Scientist: The target is a four helix bundle protein from Bacteroidota: MVWQKAIEFTKIILALTNEIKGHYRLLEQLEAAAASVPQNIAEGKGRVSTKEFIHFLYISRGSLYEAITVVLLLHNINLIDDNKLEELEGLGIEITKMLNSLISKERKKLLAD

The starting minibinder is: MSRFEFLLDIAEELLPWLKKHDHPAYEPFKEIVDYAKENPGEEGTEELLEENVIVEGFRRAEIEKNQ

Here is the predicted structure of the unmutated complex.
Amino acid sequence: MVWQKAIEFTKIILALTNEIKGHYRLLEQLEAAAASVPQNIAEGKGRVSTKEFIHFLYISRGSLYEAITVVLLLHNINLIDDNKLEELEGLGIEITKMLNSLISKERKKLLAD
Amino acid sequence: MSRFEFLLDIAEELLPWLKKHDHPAYEPFKEIVDYAKENPGEEGTEELLEENVIVEGFRRAEIEKNQ
């Protein structure tokens, strides 16, 4: 389930930010973006309309992309190593594929009305 | 999905945002994104795309904080 993968990503981010000293505004931004990924999946799941569900899935994907952008910056300034970047990007790719698949499935429901 | 395709997806979400805000970085960033799409296997293109995704992603985050 994509929600479980989003939680895994968020847990890794929270562990990572707990180890980094300084850059506290940037790290708060990263934590918020990461937490928003599973939060928006859950929010969309709680809605009654397929259109609203799709909307929250897109918001979740945007939050993931924001988190990845900050991860890329952290790597660029040598605050995380190559292995951590690969781990987080790998999860990001997996979650994106799952979100895109779910969005496609839900969009087909709208077209079948 | 390759890492290169992932970076392109992120970049393509940033482009409409820059255009909506009429930001002068839109055209230079669009040129880089278009170049990357046309030259996916060229050495250095993934790194170029990544560097610009970082810059423009951070720019979006800064502007959104003030809105």

Where do they meet?

Colleague: Binder Met1, with Phe6 and Ile10 of helix 1, covers a helical surface around target Tyr65, Ile68 and Ile93. Binder helix 3 lies against target Leu72 and Leu73. All structures and binding effects here are computed, not measured.

Scientist: Does R3M/V53L hurt binding?

Colleague: Yes, the prediction is that it hurts badly. Methionine cannot keep the salt bridge from binder Arg3, in helix 1, to target Glu89, while leucine enlarges a helix 3 residue that grazes target Thr69 and Leu72. No reliable pose emerges, so the new contacts are unknown.

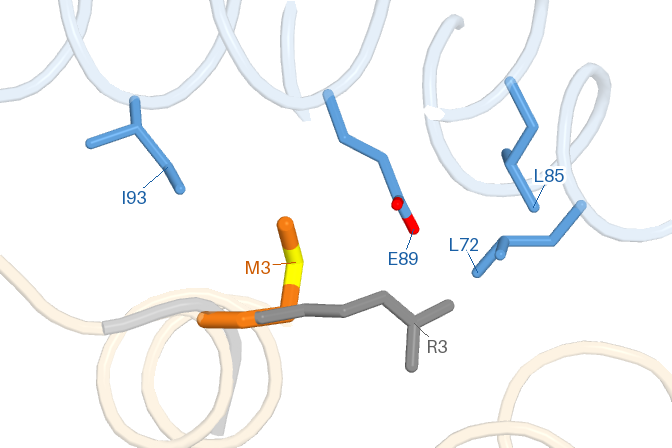
R3M beside target Glu89 and Ile93, with the old side chain gray, the new one orange and target residues blue. In every panel, a dashed line is a polar contact in that particular model; a bond that most other predictions lack is treated as absent in the text.

Scientist: Is R3K/I10V a gain or a loss?

Colleague: Seemingly a large loss in predicted binding, again without a dependable pose. Lysine keeps the charge but has less reach toward target Glu89, and valine trims the binder side chain resting on target Tyr65 and Ile68. Either could be responsible.

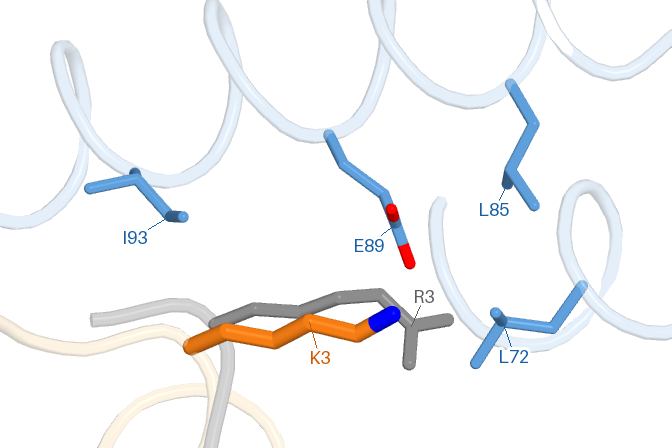
R3K with target Leu72, Leu85, Glu89 and Ile93.

Scientist: Does I10L/E13V leave the target bound more firmly?

Colleague: No, far less firmly, as modelled. In helix 1, leucine keeps isoleucine's partners, but valine gives up a salt bridge to target Arg61. Binder Glu50 and Ile54 also lose their packing on target Leu72, suggesting a disturbance that reaches helix 3.

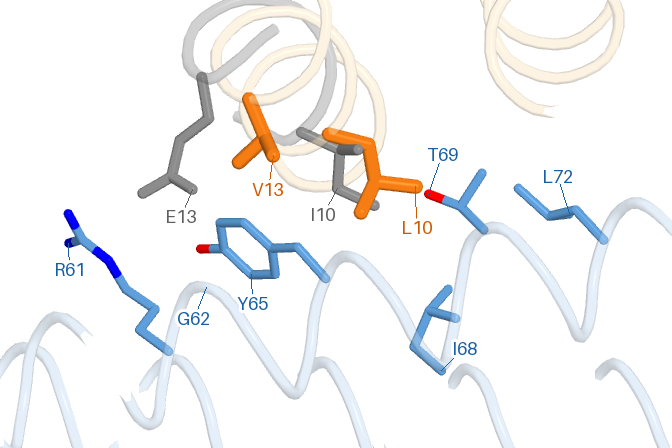
I10L/E13V with target Arg61, Tyr65 and Ile68.

Scientist: Would one anticipate W17F/E64K binding less well?

Colleague: No, better binding is predicted, and this mutant becomes the parent sequence for what follows. Neither aromatic residue at binder position 17, in helix 1, steadily touches the target. In helix 3, the new Lys64 just reaches target Glu66, while Phe58 loosens against target Leu73. Charge attraction may help, but neither edit is tested alone.

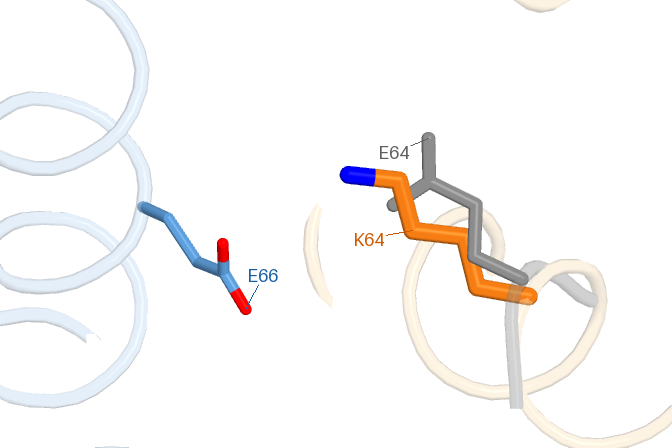
E64K with target Glu66.

Scientist: Would you expect D9G/F58E to help engage the target?

Colleague: No, predicted engagement seems unaffected, so the parent sequence stays. Glycine sheds most of the contact with target Tyr65, and binder Glu13 loses its bridge to target Arg61. Glutamate rests on target Leu73, which the phenylalanine only brushes, perhaps compensating.

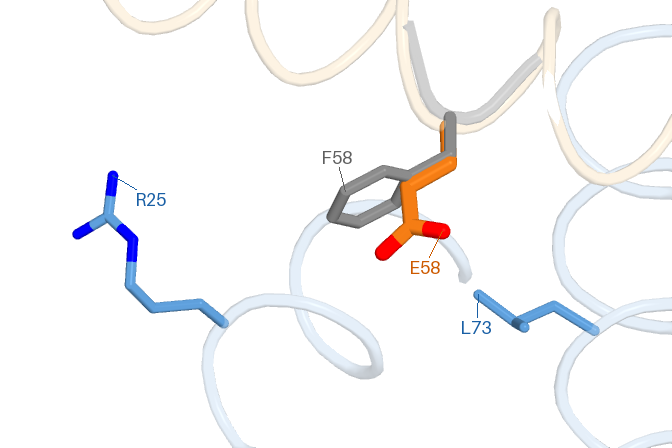
F58E with target Arg25 and Leu73.

Scientist: Does E13S/V53I hurt binding?

Colleague: No, it is predicted to help, and both edits join the parent sequence. Serine stays against target Tyr65 without the Arg61 bridge; isoleucine, like valine, only grazes target Thr69 and Leu72. Binder Asp9 and Ala61 gain hydrogen bonds to target Tyr65 and Gln29 respectively, and binder Phe58 settles back on target Leu73. These gains may outweigh another lost bridge, from binder Glu62 to target Arg25.

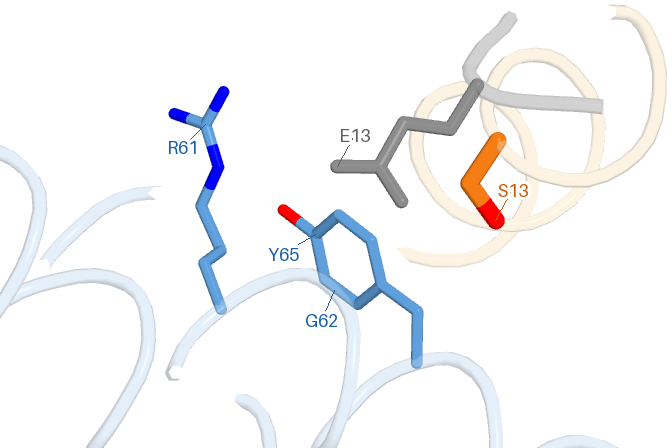
E13S with target Arg61 and Tyr65.

Scientist: Is F58I/K65D a gain or a loss, in your view?

Colleague: A loss, by the prediction. In helix 3, isoleucine still meets target Leu73, and aspartate trades a backbone hydrogen bond to target Arg25 for a salt bridge. Binder Lys64 comes off target Gln29, though the contacts offer no clear explanation.

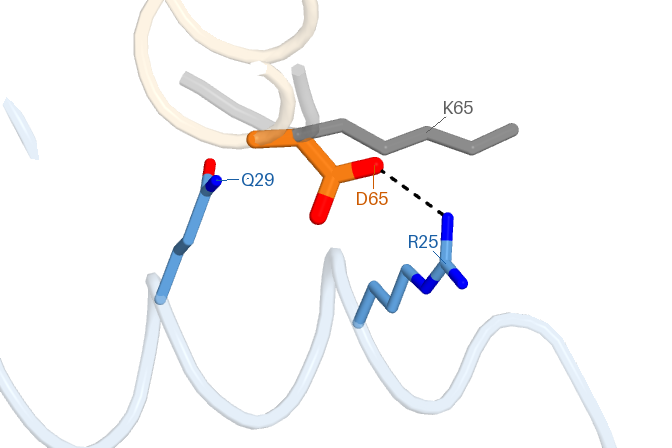
K65D with target Arg25 and Gln29.

Scientist: Is the target held more firmly with I10F/R60L?

Colleague: No, the computed hold is far weaker, with no trustworthy pose. A ring may crowd the spot binder Ile10 fills against target Tyr65 and Ile68. Leucine also removes a positive charge from helix 3 beside target Glu66.

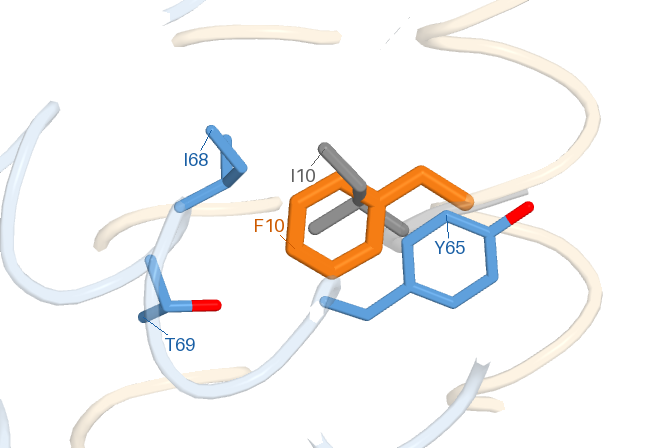
I10F with target Tyr65, Ile68 and Thr69.

Scientist: Is weaker binding expected from E50R/I53T?

Colleague: Yes, much weaker binding is predicted. In helix 3, Glu50 leans on target Leu72, whereas arginine finds no steady partner. The smaller, polar threonine loses its light touch on that leucine too. Uncovering this hydrophobic spot may be costly, and contacts with target Gln29 also go.

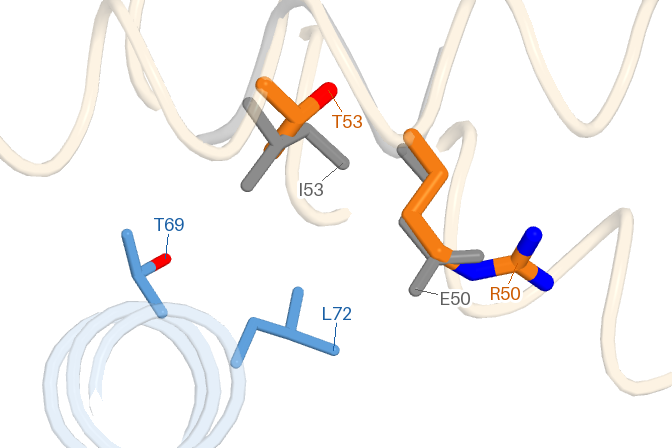
E50R/I53T with target Thr69 and Leu72.

Scientist: Should I10L/S13Q help the binder engage?

Colleague: No, it is expected to hinder engagement. Glutamine keeps the contact with target Tyr65, and leucine even adds target Thr69. Yet binder Glu50 and Ile54 lose their packing on target Leu72, as in the other I10L mutant. That hints that leucine's different branching shifts how the helices sit.

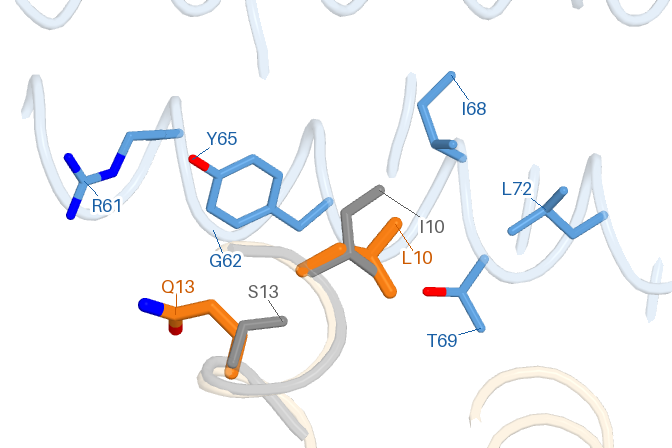
I10L/S13Q with target Tyr65, Ile68, Thr69 and Leu72.

Scientist: Does L7M/R60K hurt binding?

Colleague: No, predicted binding is essentially unchanged, and neither edit is kept. Methionine reaches from helix 1 to cover target Leu72 more fully, while lysine only skims target Glu66, where arginine packs. Other contacts slip, including binder Ile54 on target Leu72, so gains and losses may cancel.

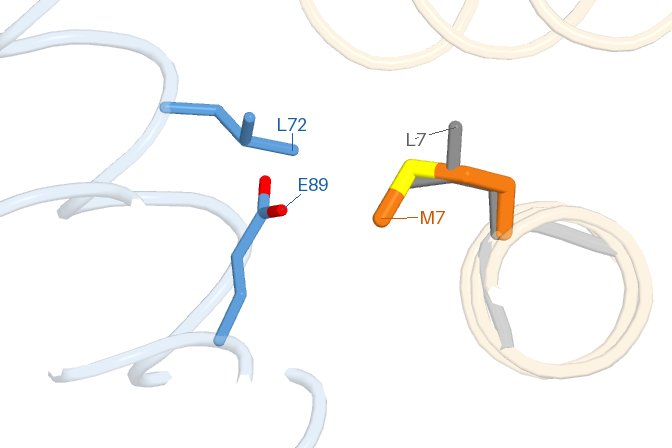
L7M with target Leu72 and Glu89.

Scientist: Would you call L14P/I53R a gain or a loss?

Colleague: Seemingly a heavy loss, as computed. Proline drops a faint contact with target Thr69 and, lacking a backbone NH, probably distorts helix 1. Arginine lies against target Leu72 and binder Arg60 gains a bridge to target Glu66, but binder Ile54 loses target Leu73.

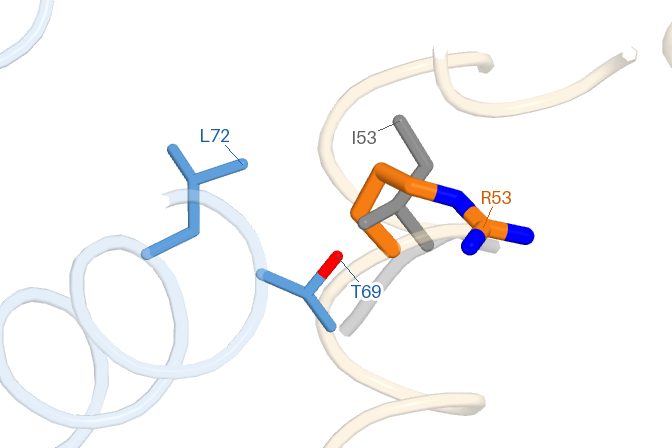
I53R with target Thr69 and Leu72.

Scientist: Does I53R/F58I bind the target more firmly than the parent sequence does?

Colleague: No, far less firmly in the prediction, and its placement is uncertain. The edits put a charge near target Leu72 and remove the ring on target Leu73. Both I53R mutants fare badly, suggesting that charge suits this position poorly, though each carries another suspect edit.

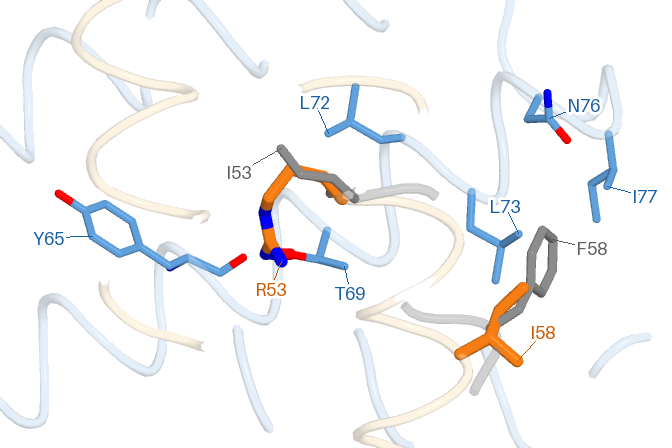
I53R/F58I with target Thr69, Leu72, Leu73 and Ile77.

Scientist: Would one anticipate R60E/K64E binding less well?

Colleague: Yes, far weaker binding is predicted. In the parent sequence, Arg60 rests on target Glu66, while Lys64 forms a salt bridge to it and touches target Gln29. Neither new glutamate holds a steady contact, plausibly because target Glu66 repels them.

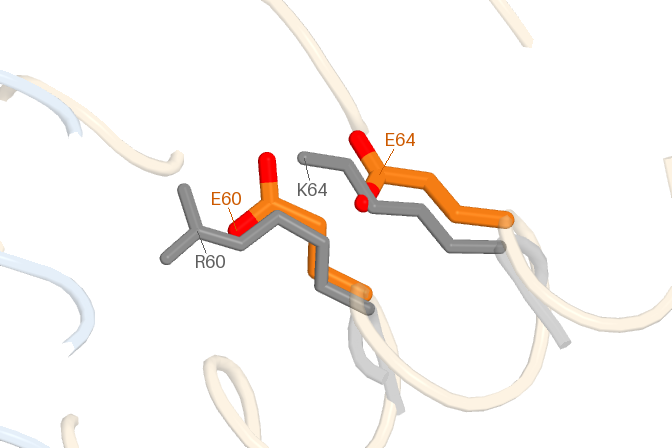
R60E/K64E, with the old binder laid onto the new pose and no target residue drawn.

Scientist: Would you expect L7F/I54S to help engagement?

Colleague: No, it is expected to hinder it greatly. Phenylalanine adds packing on target Leu72 and Glu89, but serine loses target Asn76 and offers Leu72 and Leu73 a small polar group in place of a hydrophobic one. Binder Glu50 also ends up near the like-charged target Glu89. Either effect could contribute.

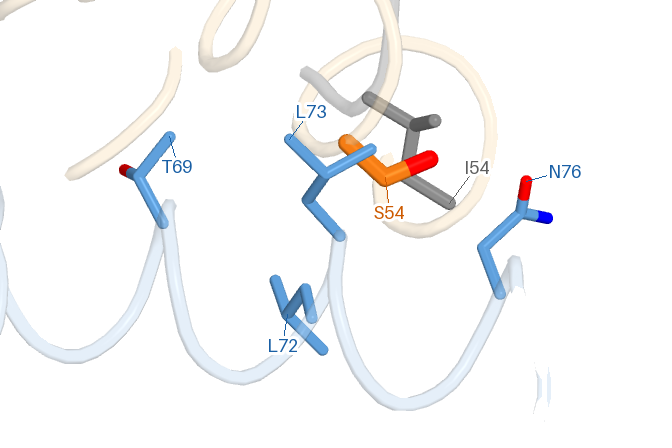
I54S with target Leu72, Leu73 and Asn76.

Scientist: Does D9G/K65A hurt binding?

Colleague: No, it helps in the prediction, and both edits are kept. Glycine gives up a hydrogen bond and most packing with target Tyr65. Alanine keeps the backbone hydrogen bond to target Arg25 and now nestles against it, possibly because charge repulsion is gone. Binder Phe6 gains target Thr96 and binder Phe58 gains target Ile77, though some packing on target Glu89 and Leu72 goes. Neither edit can take sole credit.

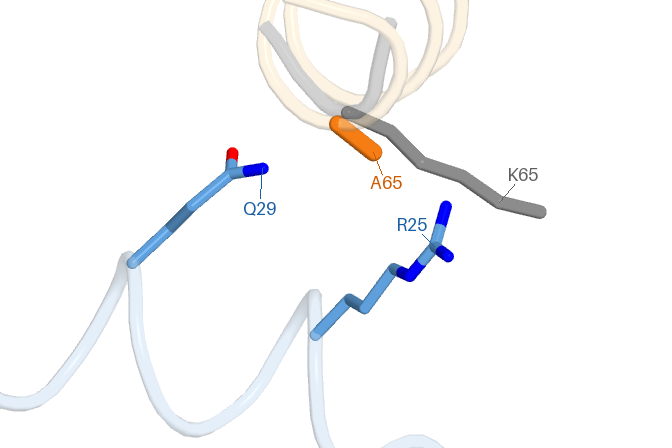
K65A with target Arg25 and Gln29.

Scientist: Which design is best overall?

Colleague: That mutant, carrying D9G/E13S/W17F/V53I/E64K/K65A. It has a confidently modelled interface and is predicted to bind far better than the start: MSRFEFLLGIAESLLPFLKKHDHPAYEPFKEIVDYAKENPGEEGTEELLEENIIVEGFRRAEIKANQ

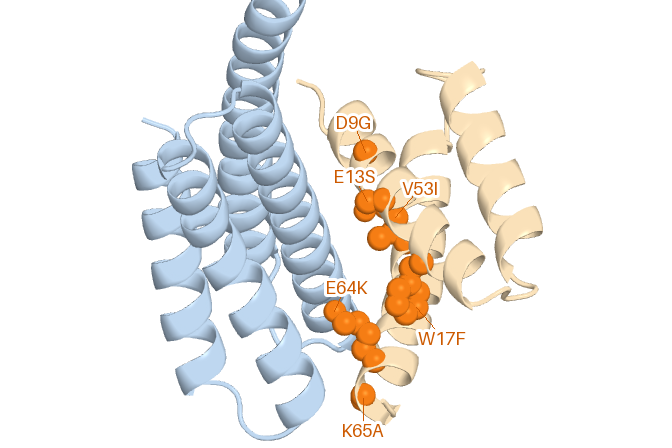
The whole final complex, with the target pale blue, the binder pale orange and side chains that differ from the start as orange spheres.

Scientist: What does this target want from a binder?

Colleague: The predictions favor a hydrophobic center: binder Met1, Phe6 and Ile10 over the patch around target Tyr65, Ile68 and Ile93, and binder Ile53, Ile54 and Phe58 along target Leu72, Leu73 and Ile77. Around it they favor binder Arg3 facing target Glu89, binder Glu50 against target Leu72, positive residues at binder 60 and 64 facing target Glu66, and a small neutral residue beside target Arg25. Binder positions 9 and 13 tolerate small side chains.

Because the edits come in pairs, individual cautions are inferences. The predictions argue against replacing binder Arg3, reshaping Ile10, making positions 53 or 54 polar, putting proline in helix 1, and placing acids opposite target Glu66.